The target is the bacterial ribosomal-processing cysteine protease Prp.

Target sequence: MIKAEFYESDGFKKGFRVKGHAEYADKGHDIVCAAVSTAVSMAANIITDGFGIDAEVSAVDDEIDLNVKAPDEHSEAVLNILVAQLGMILEEFPDTIKITISEV

Starting nanobody (both chains are numbered sequentially): QVQLQESGGGLVQTGGSLRLSCKASGRTSGIKQSAWSRQAPGKQREFVASINRRGDITYYSGSVKGRFTVSRDNAKETVYLQMNDLKPEDSAVYYCAAYERFTTSEPSDYADYWGRGTQVTVSS

Here is the predicted structure of the unmutated complex.
């Protein structure tokens, strides 16, 4: 199961932690892991490279973390779209992802 | 019309646990999101936690993150709030709310349906 944690501060999403990618999975698991990895990587790249927003990014083991130092309208929009995209994956592949959003 | 009924409140010591339940009845098929809010005497009602209809997207306020867990059982039309490591600051009337819309942000105070509330009192 993939666990996706999102963080908010002052009404803006500022970051995430996504973990639990399987090393190997049945064909269905490979599709979900690939979809999640692509969506997460694209969101991070849009924030850092697309908008030039200063963010801390790390990828260690089966976990990728992103933390935007000064969240704005653009990083908020990208992170909301990422949540929505993970929700679309869940519509096709139920019970594969847990999404938690927390204020910090 | 949807009716919400909370249960499971009571008196508990600091560090203790309680589990609240919110049973929905009536025309529940339109509910997309449910939430828990609380109000202590003399304070504004504050958001605690929310969960979508499927149960796979949850939201927690900063004050309860890591201590409270929201969950649901759709077969029973029931939403739960497991409250662990309770503190005196958690003392409040806890309200269940239901929404015919979903949002990834904190849900509005203008819910489509509200329960009557259940009292939680945490003693030192």
């Amino acid at each position: 199961m993939i666990k996706a944690e999102f963080y908010e501060s002052d009404g803006f999403k500022k970051g995430f932690r996504v973990k639990g990618h399987a090393e190997y999975a049945d064909k269905g698991h490979d599709i979900v892991c690939a979809a999640v990895s692509t969506a997460v990587s694209m969101a991070a790249n849009i924030i850092t490279d697309g908008f030039g927003i200063d963010a801390e990014v790390s990828a260690v083991d089966d976990e990728i973390d992103l933390n935007v130092k000064a969240p704005d309208e653009h990083s908020e929009a990208v992170l909301n779209i990422l949540v929505a995209q993970l929700g679309m994956i869940l519509e096709e592949f139920p019970d594969t992802i847990k999404i938690t959003i927390s204020e910090v | 019309q949807v009716q919400l009924q909370e249960s499971g409140g009571g008196l508990v010591q600091t560090g203790g646990s309680l589990r609240l339940s919110c049973k929905a009845s009536g025309r529940t098929s339109g509910i997309k999101q449910s939430a828990w809010s609380r109000q202590a005497p003399g304070k504004q009602r504050e958001f605690v936690a929310s969960i979508n209809r499927r149960g796979d997207i949850t939201y927690y306020s900063g004050s309860v993150k890591g201590r409270f867990t929201v969950s649901r059982d759709n077969a029973k039309e029931t939403v739960y709030l497991q409250m662990n490591d309770l503190k005196p600051e958690d003392s409040a009337v806890y309200y269940c709310a239901a929404y015919e819309r979903f949002t990834t942000s904190e849900p509005s105070d203008y819910a489509d349906y509200w329960g009557r509330g259940t009292q939680v009192t945490v003693s030192s």

All structures and effects described here are model predictions, untested by experiment.

## Variant 1

What happens if the nanobody takes tyrosine 59 to histidine in CDR2, with serine 105 to alanine and glutamate 106 to lysine in CDR3?

Result: The predicted effect is negative. Neither design docks convincingly, so contacts cannot explain it. The start remains the incumbent, our running best.

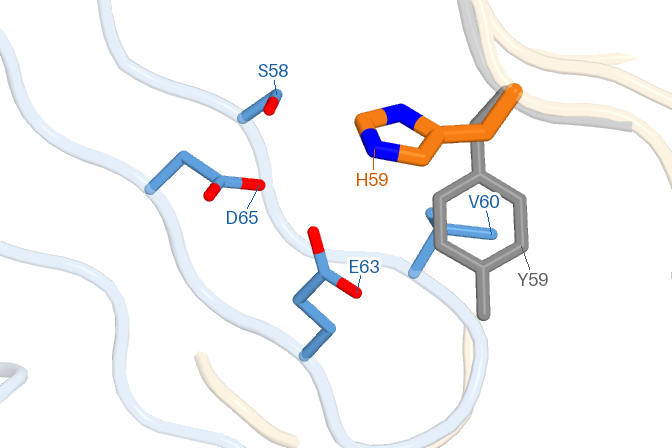
Tyrosine 59 to histidine near target Val60 and Glu63, old binder overlaid on the new pose (old side chain gray, new orange, target blue). Here and below, any dashes link polar atoms that lie close in one sampled model; the text goes by what most predictions agree on, which may be fewer bonds.

## Variant 2

How does tyrosine 59 to histidine fare alongside arginine 54 to asparagine, also in CDR2?

Result: The calculation disfavors the pair, again without a reliable pose to interpret.

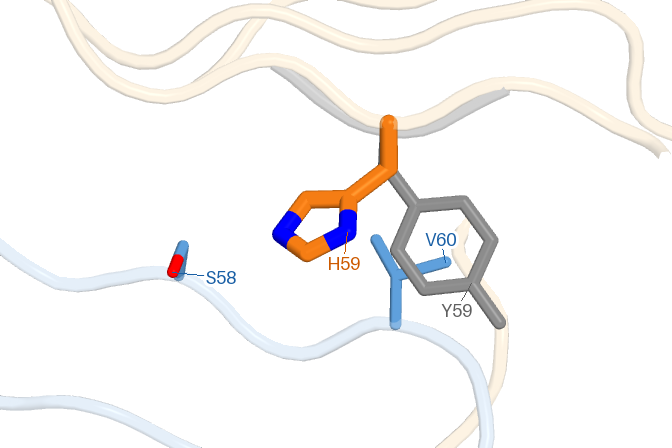
Tyrosine 59 to histidine near target Ser58 and Val60, old binder overlaid on the new pose.

## Variant 3

And if arginine 54 to asparagine accompanies serine 105 to arginine?

Result: The predicted effect is positive, and this becomes the incumbent. A defined pose appears, with Arg105 forming a salt bridge to the target's helical Glu76 and resting against its Asn80. The nanobody's Asn54 makes no lasting contact.

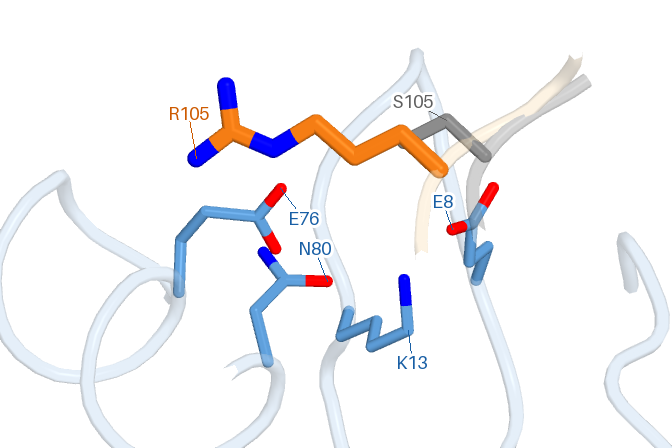
Serine 105 to arginine, with target Glu76 and Asn80.

## Variant 4

What does reverting arginine 105 to serine alone do?

Result: A much weaker binder is expected. The pose becomes uncertain, so Asn54 is not enough and Arg105 stays. Serine is probably too short, and lacks the charge, to engage target Glu76.

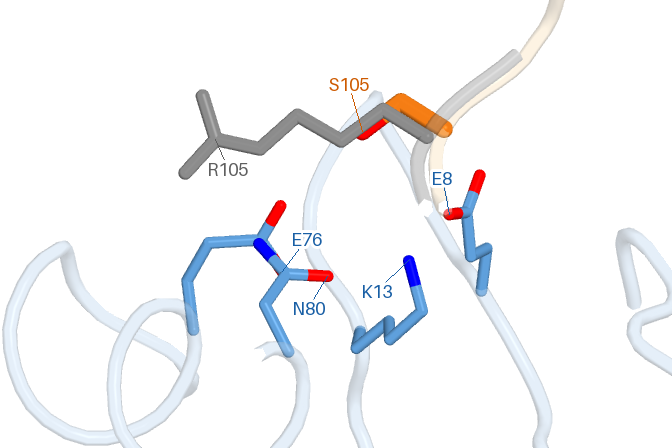
Arginine 105 to serine, with target Glu76 and Asn80.

## Variant 5

How does CDR2 respond to isoleucine 57 to tyrosine with tyrosine 59 to serine?

Result: The calculation strongly disfavors this variant. In the incumbent, Ile57 sits against target Ile99, while Tyr59 hydrogen-bonds to target Glu8 and covers Ile101. No dependable pose survives, perhaps through crowding at 57, lost surface at 59, or both.

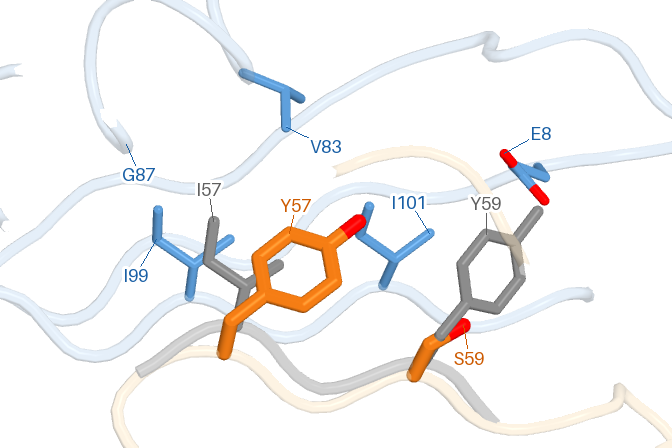
Isoleucine 57 to tyrosine and tyrosine 59 to serine, with target Glu8, Ile99 and Ile101.

## Variant 6

What about tyrosine 59 to isoleucine, threonine 104 to glutamine and glutamate 106 to lysine?

Result: A stronger binder is expected, and all three carry forward. Glu106 lay near the like-charged target Glu103, whereas Lys106 forms a salt bridge with it. Like threonine, Gln104 in CDR3 contacts target Lys13, Asn80 and Val83, though it loses Ala84. Ile59 keeps target Ile101 but gives up Glu8. The charge reversal plausibly helps, but it is not isolated.

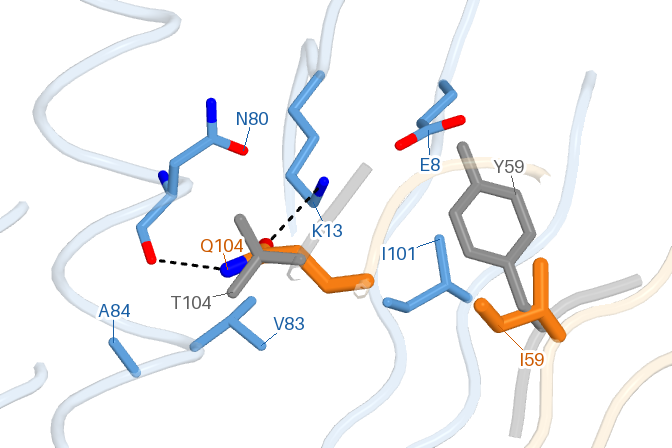
Threonine 104 to glutamine and tyrosine 59 to isoleucine, with target Lys13, Asn80, Val83 and Ile101.

## Variant 7

What follows from isoleucine 57 to leucine with threonine 58 to aspartate?

Result: The calculation favors the pair, which joins the incumbent. Leu57 still leans on target Ile99, and position 58 keeps its backbone hydrogen bonds to target Ile99 and Ile101. Aspartate trades threonine's hydrogen bond to target Thr100 for a salt bridge with Lys98. The nanobody's Asp56 also escapes a like-charge approach to target Asp95, so either electrostatic change may contribute.

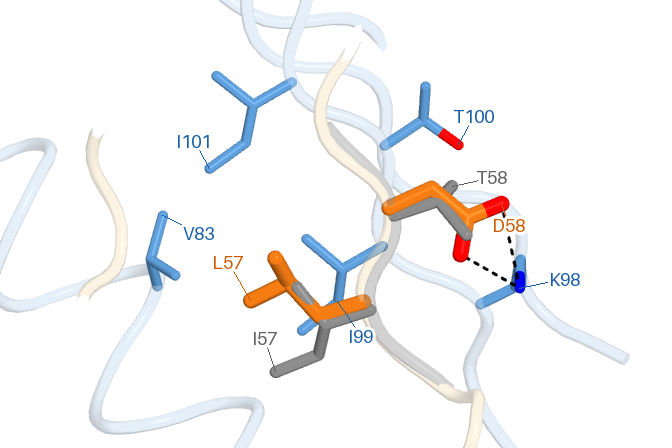
Threonine 58 to aspartate and isoleucine 57 to leucine, with target Lys98, Ile99 and Thr100.

## Variant 8

What comes of shortening two side chains, leucine 57 to alanine and isoleucine 59 to valine?

Result: The predicted effect is strongly negative, and docking becomes uncertain. Smaller side chains probably cover too little of target Ile99 and Ile101, the hydrophobic partners of Leu57 and Ile59.

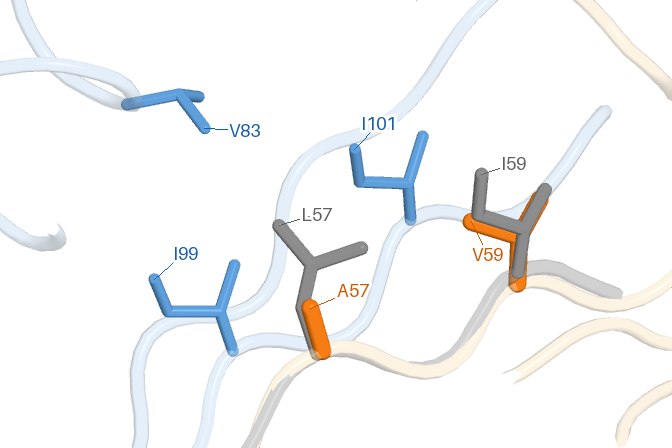
Leucine 57 to alanine and isoleucine 59 to valine, overlaid on the earlier pose, with target Ile99 and Ile101.

## Variant 9

Consider glycine 55 to glutamate with leucine 57 to glycine: which way does it go?

Result: This variant is expected to bind far more weakly, and has no settled pose. Gly55 had offered a backbone hydrogen bond to target Lys98. Glutamate may constrain that part of CDR2, while glycine at 57 leaves no side chain for target Ile99.

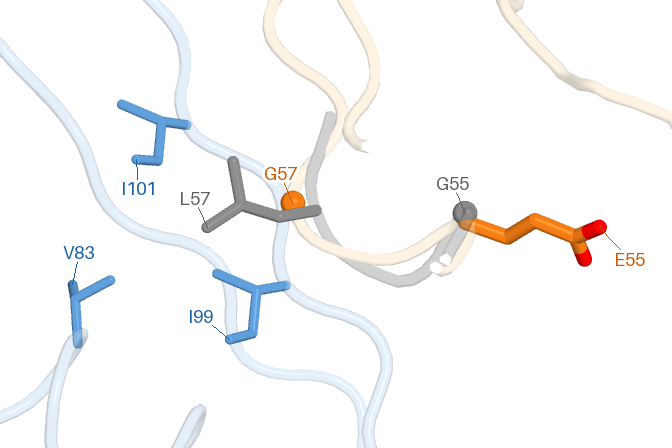
Leucine 57 to glycine and glycine 55 to glutamate, overlaid on the earlier pose, with target Val83 and Ile99.

## Variant 10

What if glycine 55 to isoleucine comes with aspartate 56 to serine?

Result: The pair is heavily disfavored by the calculation, with no reliable docking. Asp56 had touched target Leu90 and paired its backbone with Ile99. Serine offers less surface, and branched isoleucine may not adopt glycine's backbone shape.

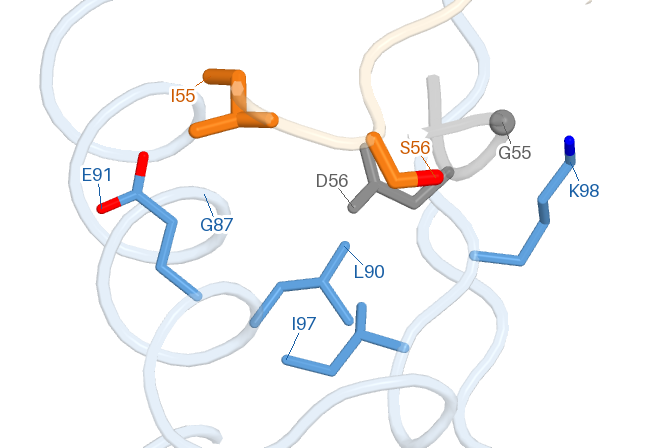
Aspartate 56 to serine and glycine 55 to isoleucine, with target Leu90 and Lys98.

## Variant 11

How do leucine 57 to arginine and aspartate 58 to glutamate compare with the incumbent?

Result: The predicted effect is large and negative, and the pose is unresolved. Arginine would bring charge to leucine's place beside hydrophobic target Ile99. Glutamate retains the charge that paired with target Lys98, but its length may alter the fit.

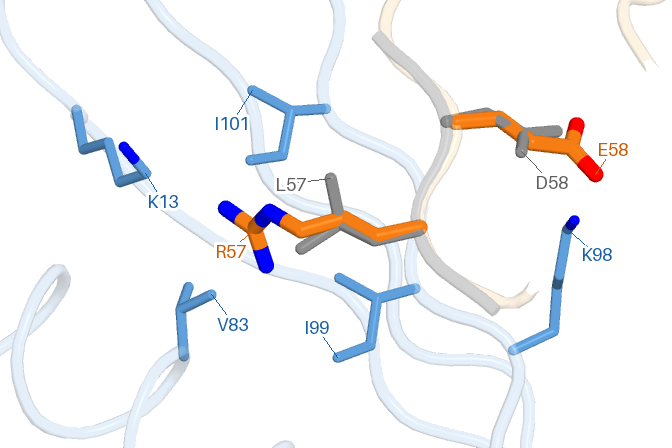
Leucine 57 to arginine and aspartate 58 to glutamate, overlaid on the earlier pose, with target Lys98 and Ile99.

## Variant 12

What do hydrophobic replacements bring, aspartate 56 to phenylalanine and aspartate 58 to isoleucine?

Result: Much weaker binding is expected, with no trustworthy pose. Isoleucine cannot form the salt bridge to target Lys98, and phenylalanine may be too bulky beside Leu90.

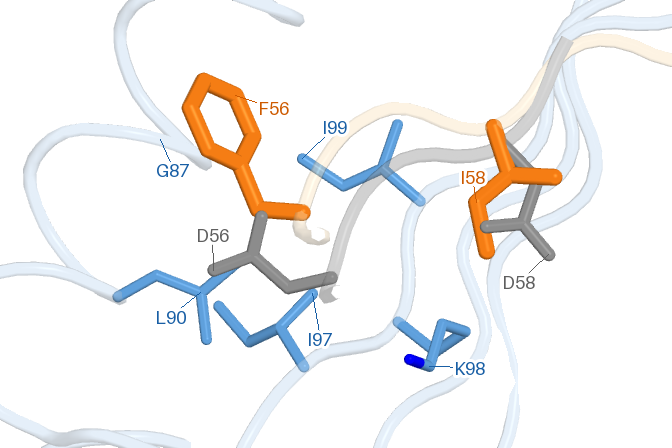
Aspartate 58 to isoleucine and aspartate 56 to phenylalanine, with target Leu90 and Lys98.

## Variant 13

Where do aspartate 58 to valine, isoleucine 59 to tryptophan and glutamine 104 to tyrosine lead?

Result: The calculation strongly disfavors them, although the nanobody still docks. Trp59 adds contact with target Glu8, and Tyr104 extends from target Val83 to Ala84 and Gly87. Val58 keeps the backbone pairing but loses the salt bridge to target Lys98. The extra packing may not repay that loss.

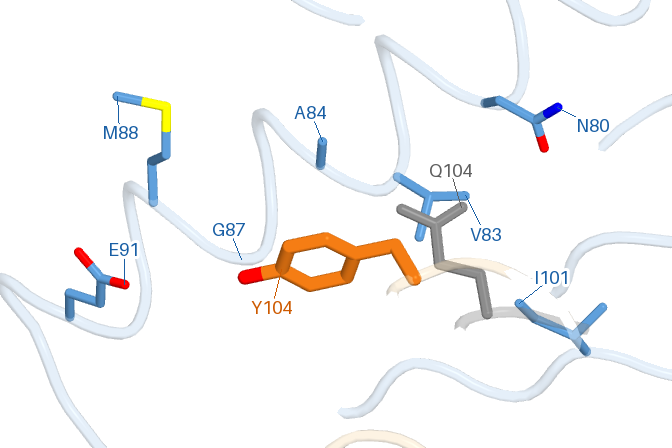
Glutamine 104 to tyrosine, with target Val83, Ala84 and Gly87.

## Variant 14

What happens with three amides: glycine 55 to asparagine, aspartate 56 to asparagine and aspartate 58 to asparagine?

Result: The predicted effect is sharply negative, and docking is again uncertain. Asparagine resembles aspartate in shape, so the missing charge opposite target Lys98 is one suspect. Replacing the flexible Gly55 is another.

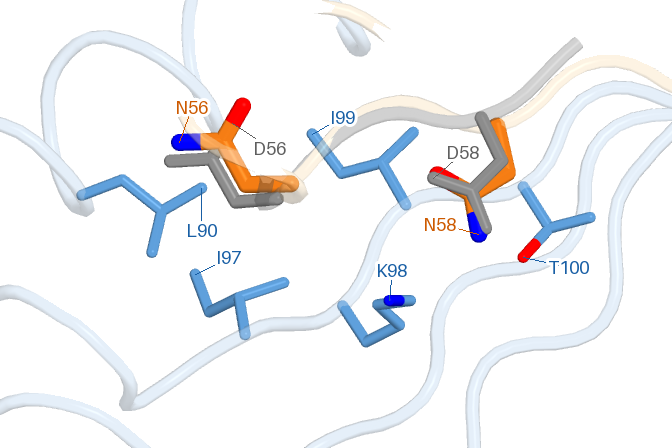
Aspartate 58 to asparagine and aspartate 56 to asparagine, with target Leu90, Lys98 and Ile99.

## Variant 15

What does isoleucine 59 to tyrosine, the starting residue, do alone?

Result: It is favored by the calculation and enters the incumbent. Isoleucine reached only target Ile101, while tyrosine also lies against Glu8 and Glu103 and hydrogen-bonds to Glu8. The nanobody's Asp58 gains a hydrogen bond to target Thr100. A ring tipped with a hydroxyl seems to suit this hydrophobic spot with acidic neighbors, suggesting that variant 6 advanced despite Ile59.

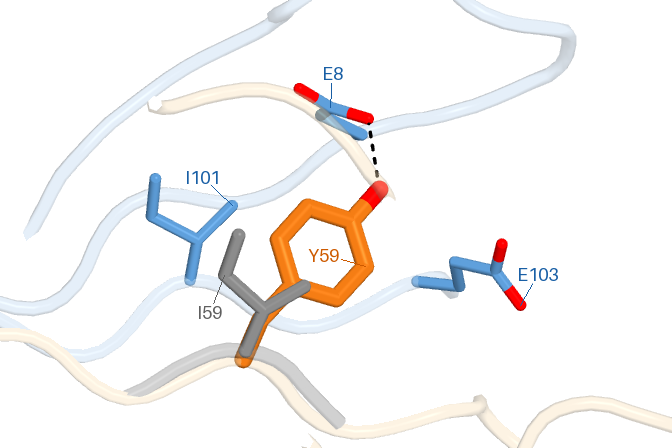
Isoleucine 59 to tyrosine, with target Glu8, Ile101 and Glu103.

## Variant 16

What about isoleucine 51 to tryptophan, glycine 55 to tyrosine and aspartate 58 to serine, all in CDR2?

Result: A far weaker binder is expected. Neither residue at 51 steadily touches the target. Tyr55 reaches target Ala84 and Gly87, but the backbone bond to Lys98 disappears, as do the contacts from the nanobody's Asp56 to target Leu90 and Ile99. Ser58 keeps its backbone pairing but loses target Lys98 and Thr100. Together, these changes appear to loosen CDR2 from the target strand.

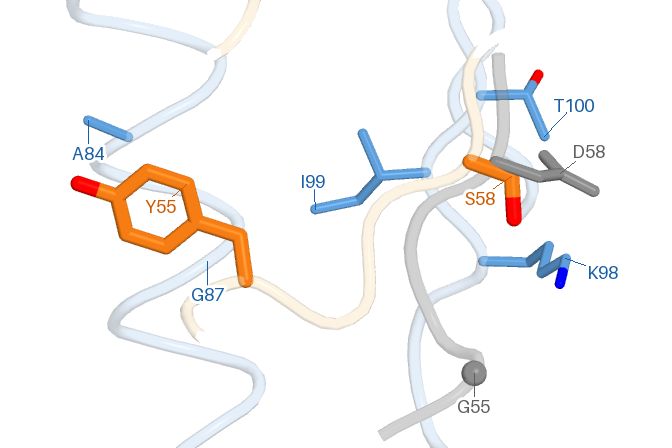
Aspartate 58 to serine and glycine 55 to tyrosine, with target Ala84, Gly87, Lys98 and Thr100.

## What the target wants

Variant 15 is the best design overall, predicted to be far better than the start, with a moderately confident interface. It carries Asn54, Leu57, Asp58, Gln104, Arg105 and Lys106 in place of the starting residues.

Final sequence: QVQLQESGGGLVQTGGSLRLSCKASGRTSGIKQSAWSRQAPGKQREFVASINRNGDLDYYSGSVKGRFTVSRDNAKETVYLQMNDLKPEDSAVYYCAAYERFTQRKPSDYADYWGRGTQVTVSS

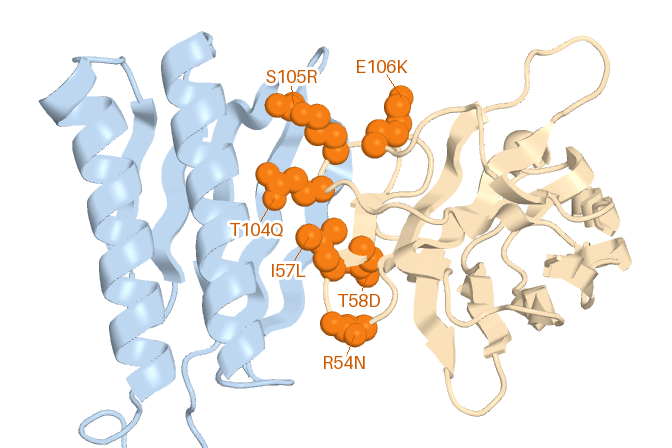
The final complex, with the target pale blue, the nanobody pale orange and side chains that differ from the start as orange spheres.

The predictions favor a nanobody that pairs with a target strand, using the backbones of Asp56, Asp58 and framework Tyr60 against target Ile99, Ile101 and Glu103. Framework Lys65 adds contact with target Ser102. Along this stretch, they favor glycine at 55, aspartate at 56 beside target Leu90, a medium aliphatic side chain at 57 against Ile99, aspartate at 58 for Lys98, and tyrosine at 59 spanning Ile101 and Glu8.

In CDR3, they favor glutamine at 104 beside target Asn80 and Val83, arginine at 105 for Glu76, and lysine at 106 for Glu103. Only Arg105 and Tyr59 are supported by single mutations; the other preferences are inferred from combinations.

The calculations argue against replacing Gly55 or Asp56, making position 57 tiny, aromatic or charged, and giving up the salt bridges at 58 or 105, even where larger side chains add packing elsewhere.